# Nanobody contacts on Leptospira cytochrome c

Target, cytochrome c from Leptospira: MIETQKEKRFRFLFVFFLLSASSILQNCSLAEDAELKKGREIFEKYCVLCHGSEGLGNGKLANGKNVRPANLQISRLTDEQKYQIITKGGQAVGRSSFMPPWGLEFSQSDLKSLVLYINTLKKQ

Starting nanobody (VHH): EVQLVESGGGLVQAGGSLGLSCSASGLIIILHSMGWYRQAPGKQREFVARIGITGNLKYADTVKGRFTISRDNAKNTVYLQMNSLKPEDTAVYYCSSVVTEDSNYWGQGTLVTVSS

In silico complex, binder last:
Amino acid sequence: MIETQKEKRFRFLFVFFLLSASSILQNCSLAEDAELKKGREIFEKYCVLCHGSEGLGNGKLANGKNVRPANLQISRLTDEQKYQIITKGGQAVGRSSFMPPWGLEFSQSDLKSLVLYINTLKKQ
Amino acid sequence: EVQLVESGGGLVQAGGSLGLSCSASGLIIILHSMGWYRQAPGKQREFVARIGITGNLKYADTVKGRFTISRDNAKNTVYLQMNSLKPEDTAVYYCSSVVTEDSNYWGQGTLVTVSS
């Protein structure tokens, strides 16, 4: 059985392509994991007080008369709408003033990571 | 309704110290970026100090090392400790709470006069 130069080149090119594709997918997964970790860190430290650890709107401050945090698990908002509410605060978008403008506390990329993490809380 | 009520202003000699308080109602200060601004006669209101929701602190360059912002969550109160006061610190001091990127709630202000 004799392998031609064409078959060797095709095999090497195919293997190299598969290896390159695998590296790209692994790098994307590692970047997503790092982004989700950042979003989770922000959520757990600053958002849980109101929204609860599972995003149900049942955090320790939710028992106040004027504090009614959204249930993030059933949110119908787009990613951009979530980002705008988090960045600008609730009052700027016609919602509660108890949701502060986090754009003054965190960078754009941090808040996008937070939105990515919040999306993992959706049950639908 | 949000209300911010400043107190503690008065007359003090240069080199002295004065503590300001800001009592908040209608909001929970730990959920807001809280700050102090001041306005001297004939001048624009200027930033003095801020304590962010995360606890991060920011000061105007003119007050760094002399002023300290803090908060007491149990009393829903923000403080500004002012040390080594100078005549140029004379102003009406306003408590603020961030509402949007472009707007704040404001108190009525408390006058601080620093005499030489």

## The site

The site combines helices and loops. Initially, the binder's CDR1 lies against target C50, L61 and F98. CDR2 meets target Y46, P100, W102 and F106 and hydrogen-bonds to E105, while CDR3 covers target Q91, A92, P101 and L104. Numbering is sequential along each chain and follows no antibody scheme.

All structures here are computed models, and every outcome is a prediction drawn from them, not a measurement. Each mutant is made from and compared with the reference, the best design so far. Substitutions are always in the binder.

## CDR3 and CDR1 side chains

The first mutant is V98->I/V99->K. In the starting design, V98 rests on target P101 and L104, and V99 on target Q91. Predicted affinity decreases. The model cannot place this mutant reliably, so there are no contacts to show which substitution is responsible.

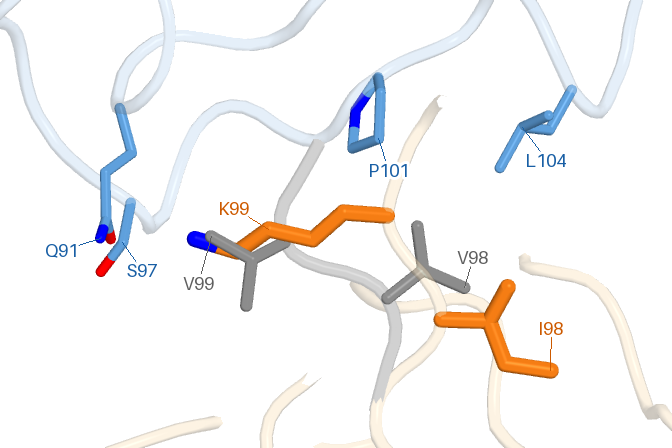
V99->K and V98->I laid onto the earlier pose beside target Q91, S97, P101 and L104, with old side chains gray, new ones orange and target residues blue. Each close-up shows one of several predicted models, with close polar atoms joined by dashes; only those that persist from model to model count as bonds in the text.

I28->F/S33->A alters CDR1, where I28 lies against target F98 and S33 only grazes target E105. The mutant scores above the starting design and becomes the reference. F28 now meets target L61, A33 stays marginal, and binder T100 picks up target Q91. The larger ring may reach the nonpolar leucine more easily, though a contribution from A33 cannot be excluded.

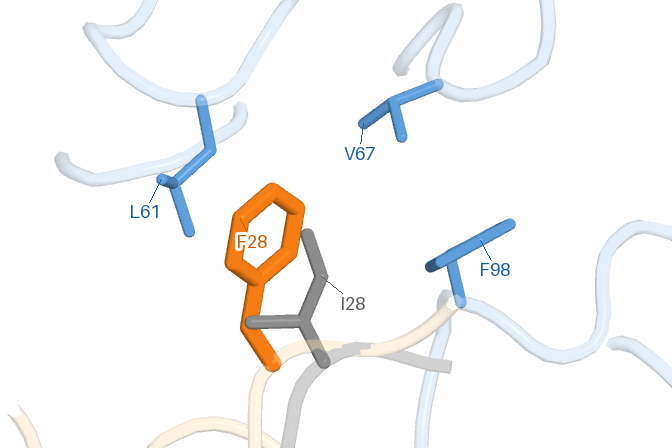
I28->F with target L61, V67 and F98.

In G26->R/L31->Y/G52->I, two glycines gain side chains and a leucine becomes aromatic. G26 and G52 just brush target F98 and E105, respectively, while L31 sits on target C50 and L61. Predicted affinity decreases sharply, and no dependable pose emerges. All three substitutions add bulk, so crowding is plausible, as is the loss of backbone conformations that glycine allows.

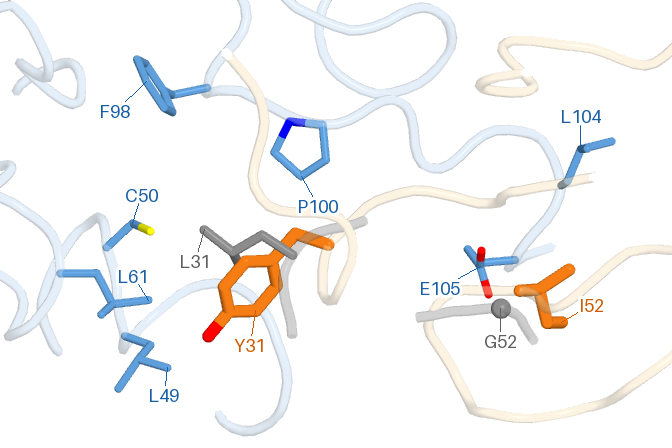
L31->Y and G52->I among target L49, C50, L61, F98 and E105.

H32->I/V99->L replaces a histidine in faint contact with target S97 and the valine on target Q91. It scores below the reference. I32 settles on target P100 and P101, and binder I53 gains target Y46, but L99 leaves Q91 and binder E101 loses target L104. The new nonpolar contacts apparently do not make up for a looser CDR3 or the loss of histidine's polar ring.

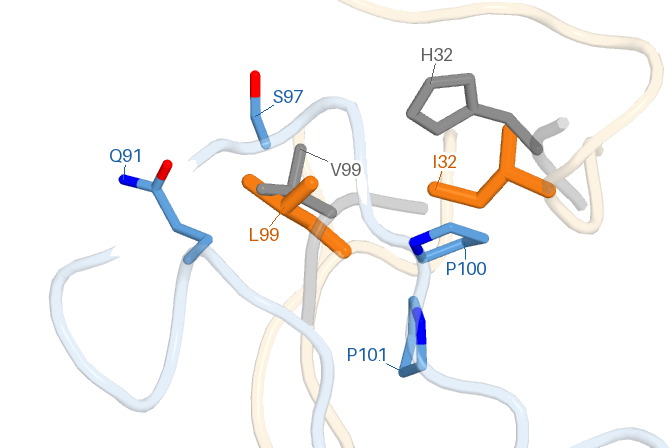
V99->L and H32->I near target Q91, S97, P100 and P101.

## Around target K88, Q91 and A92

H32->R/T100->S/E101->V revisits the histidine beside target S97. It also changes T100, which touches target Q91 and A92, and E101, which lies on target K88 and L104. Predicted affinity is essentially unchanged, and the reference stays. R32 hydrogen-bonds to the S97 backbone, whereas S100 keeps only A92 and V101 only K88. The added bond may offset the packing that the shorter side chains give up.

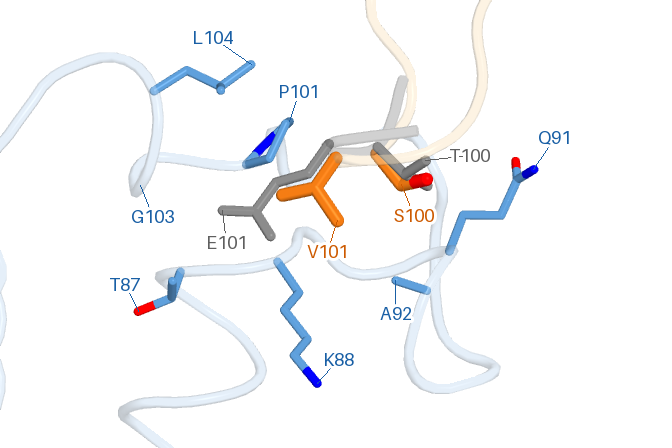
E101->V and T100->S with target K88, Q91, A92 and L104.

Two threonines change in T54->Y/T100->I. T54 sits against target Y46 and F106 and hydrogen-bonds to E105, while T100 contacts target Q91 and A92. This mutant scores far below the reference and has no trustworthy bound arrangement. One or both sites may lack room for a larger side chain.

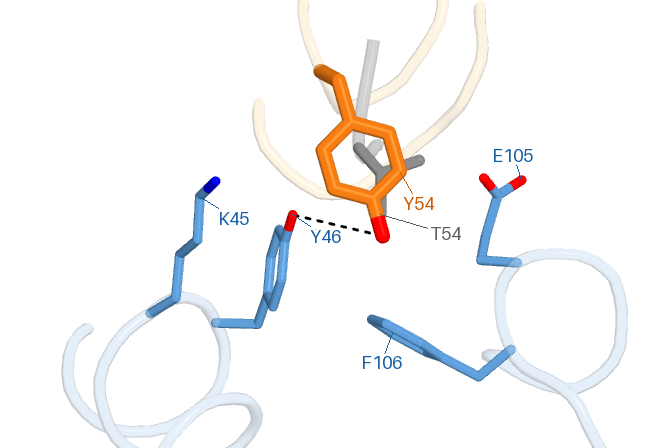
T54->Y beside target K45, Y46, E105 and F106.

L27->I/F28->W/E101->D keeps each residue's chemical class. Beforehand, L27 skims target F98, F28 rests on target L61, and E101 spans target K88 and L104. The mutant scores level with the reference and is not kept. I27 has no lasting contact, and W28 adds target V67. D101 stays on K88 and forms a backbone-to-backbone hydrogen bond with it, but no longer reaches L104. These gains and losses may cancel.

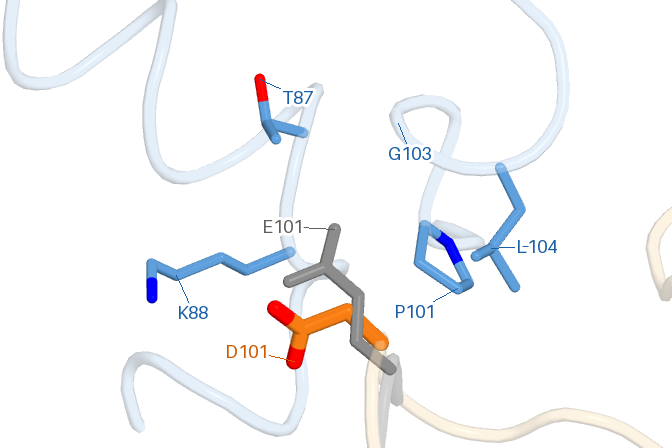
E101->D with target T87, K88, P101, G103 and L104.

F28->I/A33->S/T100->S restores the original CDR1 and trims a methyl group from CDR3. In the reference, F28 touches target L61, A33 grazes target E105, and T100 meets target Q91 and A92. Predicted affinity decreases. I28 returns to target F98, S100 retains only A92, and binder I30 and E101 lose target L49 and L104, respectively. Since S100 also appears in a neutral mutant, the CDR1 reversal is the likelier cause.

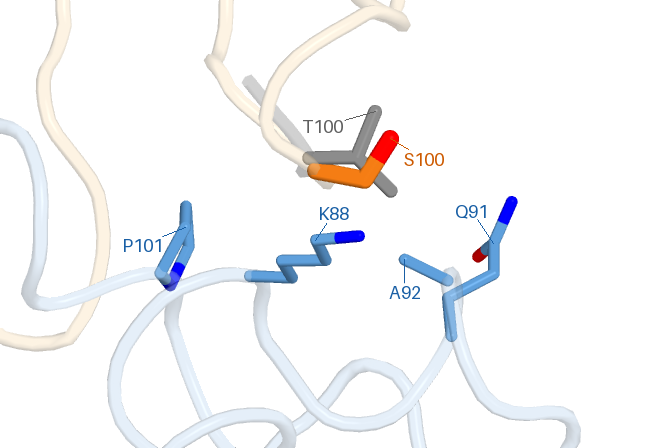
T100->S near target K88, Q91, A92 and P101.

## CDR2 and the patch around target W102

G26->S/I30->F/I53->W changes the glycine that brushes target F98 and makes two isoleucines aromatic. I30 lies on target L49, and I53 contacts target P100, W102 and E105, with a backbone hydrogen bond to E105. Predicted affinity holds steady, leaving the reference in place. W53 keeps W102 and the hydrogen bond and reaches target Y46. S26 and F30 have no persistent partners, and binder L31 loses target C50. Position 53 seems able to accommodate a large hydrophobic residue beside the target's rings.

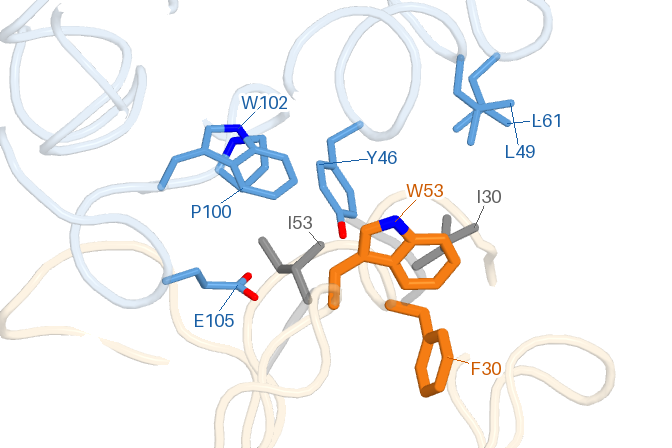
I53->W and I30->F with target Y46, L49, P100, W102 and E105.

G52->I/I53->E/V98->S alters the same I53, along with two residues that make only light contact: G52 with target E105, and V98 with target P101 and L104. The mutant scores far below the reference, and its placement is uncertain. Glutamate would put a negative charge on a nonpolar patch next to acidic E105. That is a plausible penalty, but I52 also occurs in an earlier mutant with a large loss.

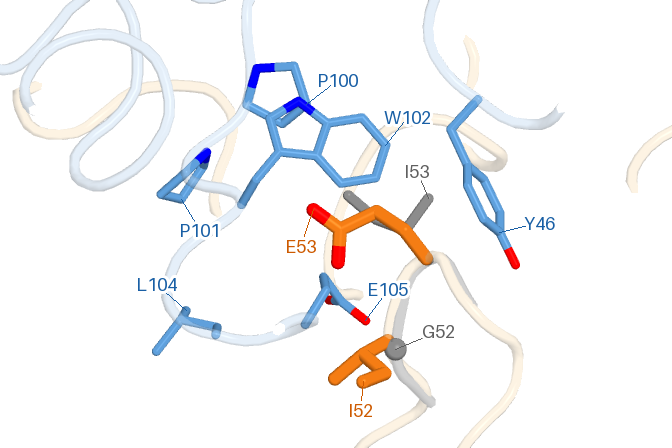
I53->E and G52->I laid onto the earlier pose, with target Y46, P100, W102 and E105.

With I30->F/I53->T/T100->D, the residues replaced are those on target L49, on the W102 patch, and on Q91 and A92, respectively. A large decrease in predicted affinity follows, with no reliable complex to inspect. F30 is tolerated in another combination, so suspicion falls on the smaller, more polar T53 or the new charge at binder position 100.

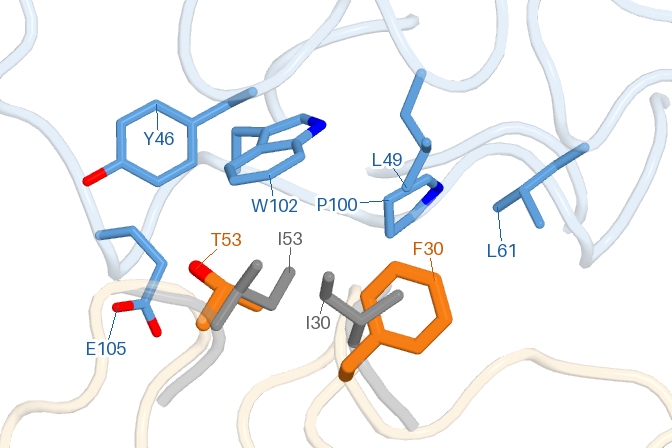
I53->T and I30->F beside target Y46, L49, P100, W102 and E105.

## CDR3 and the edge of CDR1

G26->D/V99->I places an acid where glycine skims target F98 and enlarges the valine on target Q91. It scores about the same as the reference and is not carried forward. Both new residues keep their predecessors' contacts, which suggests that these positions have some latitude in this pose.

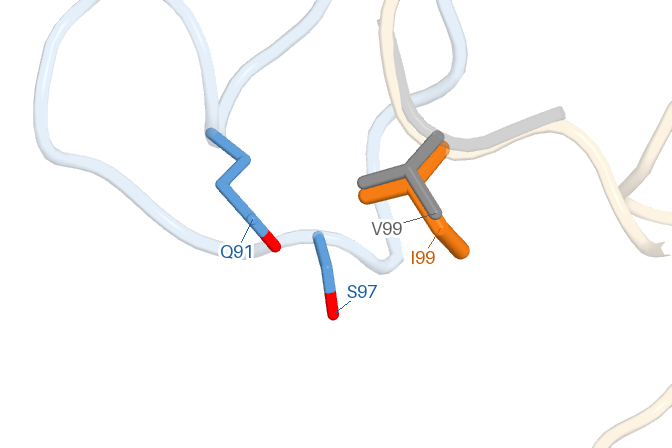
V99->I with target Q91 and S97.

V98->P/V99->K/E101->L falls entirely within CDR3. V98 lightly touches target P101 and L104, V99 rests on target Q91, and E101 on target K88 and L104. Predicted affinity increases greatly, and this mutant becomes the reference. P98 packs against L104, K99 holds Q91, and L101 fits against target T87, K88, G103 and L104.

Contacts shift elsewhere too. The backbone of binder G26 hydrogen-bonds to target S97, binder L31 trades target C50 and L61 for Y46 and L49, and binder T54 loses its backbone bond to target E105. Proline may hold CDR3 in a useful shape, while leucine can be buried without the cost of desolvating a charge. No substitution is isolated, and the first mutant shows that K99 does not guarantee a gain.

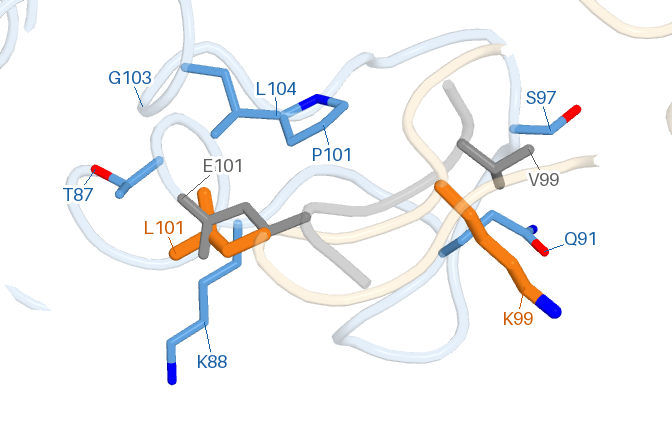
E101->L and V99->K among target T87, K88, Q91, G103 and L104.

L27->I/G52->S/N104->Y involves residues with little direct contact. L27 grazes target S97 and F98, G52 grazes target E105, and N104 has no steady partner. The mutant scores above the reference and replaces it. I27 now packs against S97 and binder Y105 hydrogen-bonds to target Q91, while S52 remains marginal and Y104 unengaged. The added contacts may explain the gain, although I27 also occurs in an earlier neutral mutant and may depend on its surroundings.

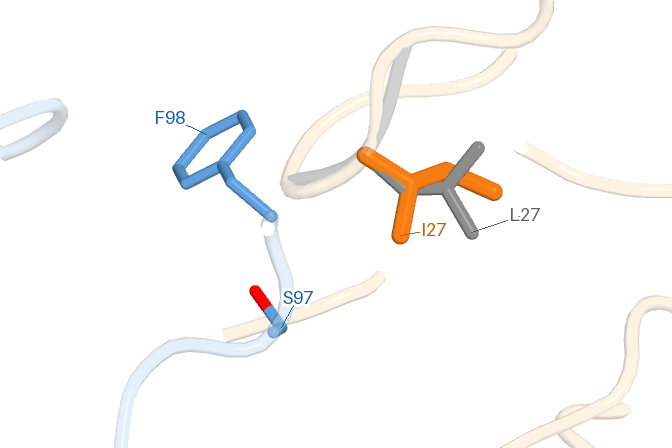
L27->I beside target S97 and F98.

## Around target Y46, L61 and F98

G26->V/T54->M/P98->V changes every CDR. G26 has its backbone bond to target S97, T54 sits on target Y46 and F106, and P98 on target L104. Predicted affinity decreases steeply. M54 keeps its neighbors and adds packing and a backbone bond with target E105. However, V26 exchanges the S97 bond for contact with target F98, and V98 shifts to target P101. Binder I27 loses target S97, and binder L31 loses target Y46 and L49. Removing glycine and proline may disturb the loop shapes that support these contacts.

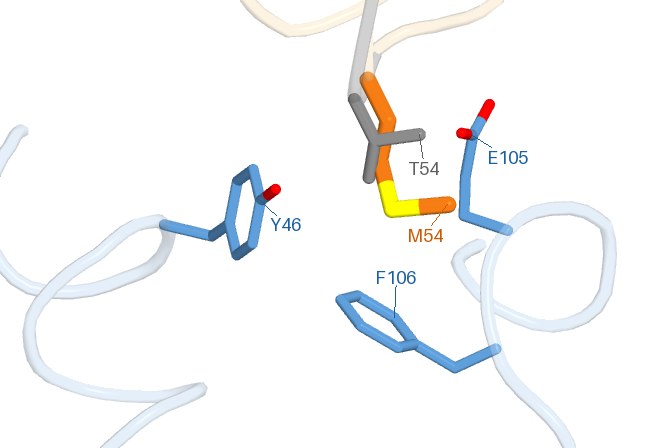
T54->M with target Y46, E105 and F106.

In F28->Y/P98->Y/K99->S, the outgoing phenylalanine contacts target L61, V67 and F98, the proline target L104, and the lysine target Q91. The result scores far below the reference. Y28 keeps its packing and hydrogen-bonds to the L61 backbone, Y98 still meets L104, and binder T54 gains a bond to target E105. Yet S99 makes only glancing contacts, binder L31 loses target Y46 and L49, and binder I53 also loses Y46. L31 slips in both mutants that replace P98, hinting that the proline helps seat the wider interface.

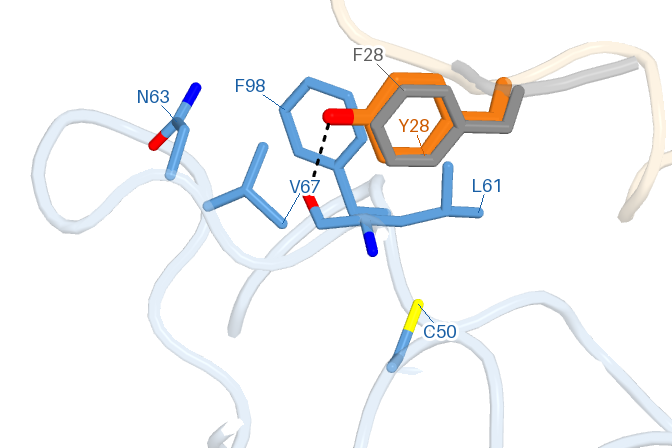
F28->Y near target C50, L61, N63, V67 and F98.

F28->D/H32->S/L57->I removes the ring lying on target L61, V67 and F98. It also replaces H32, which now hydrogen-bonds to the target S97 backbone and touches F98 and P100, and L57, which has no stable contact. Predicted affinity decreases. D28 forms a salt bridge with target K65 and keeps F98, and binder L31 gains target L61, but neither S32 nor I57 engages the target. The salt bridge probably cannot repay the contacts lost with the two rings.

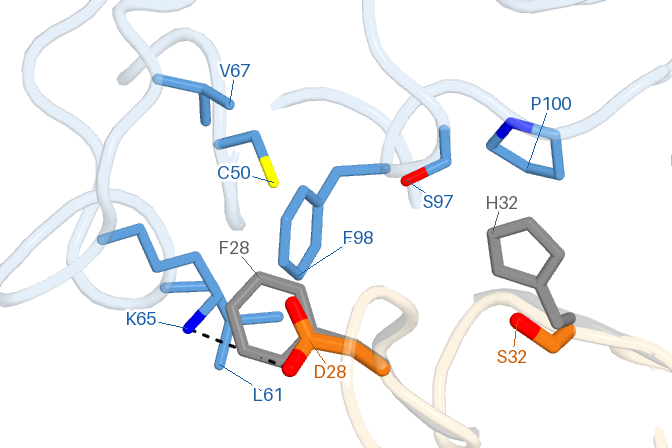
F28->D and H32->S with target L61, K65, V67, S97, F98 and P100.

## The whole interface

The best design carries L27->I/I28->F/S33->A/G52->S/V98->P/V99->K/E101->L/N104->Y. Its predicted affinity is far above that of the starting nanobody, and its interface is modeled with confidence.

Its sequence: EVQLVESGGGLVQAGGSLGLSCSASGIFIILHAMGWYRQAPGKQREFVARISITGNLKYADTVKGRFTISRDNAKNTVYLQMNSLKPEDTAVYYCSSPKTLDSYYWGQGTLVTVSS

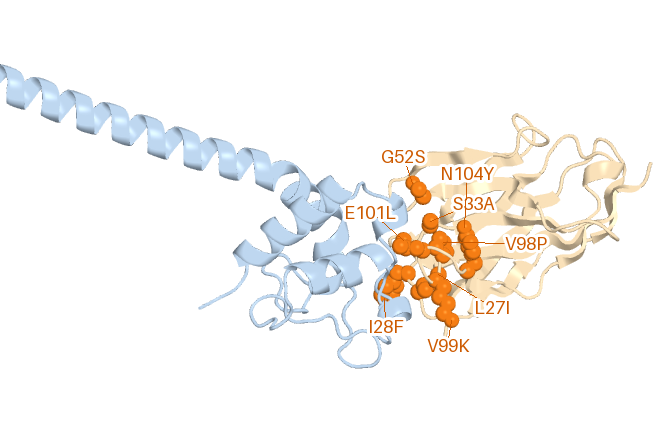
The final complex, with the target pale blue, the binder pale orange and side chains that differ from the start as orange spheres.

The predictions favor broad nonpolar packing by all three CDRs, although preferences at single positions are inferred from combined substitutions. In CDR1 they favor an aromatic residue at 28 against target L61, V67 and F98, with aliphatic I30 and L31 on the helical surface around target L49. Position 32 appears to suit a side chain that can hydrogen-bond to the target S97 backbone, and binder G26 and I27 engage the same serine.

In CDR2 they favor a small residue at 52, a sizable hydrophobic one at 53 against target Y46 and W102, and compact threonine at 54. Target E105 is met by the backbone of binder I53 and a salt bridge from binder R50. In CDR3 the favored combination is proline at 98, a side chain at 99 that stays on target Q91, a small neutral residue at 100, and leucine at 101 between target K88 and L104. Binder Y105 adds a hydrogen bond to Q91.

The predictions argue against combinations that put bulk at binder positions 31, 52 or 54, make 53 polar, or remove the rings of F28 or P98. An extra hydrogen bond or salt bridge brings no predicted gain in these mutants when it comes with a net loss of packing.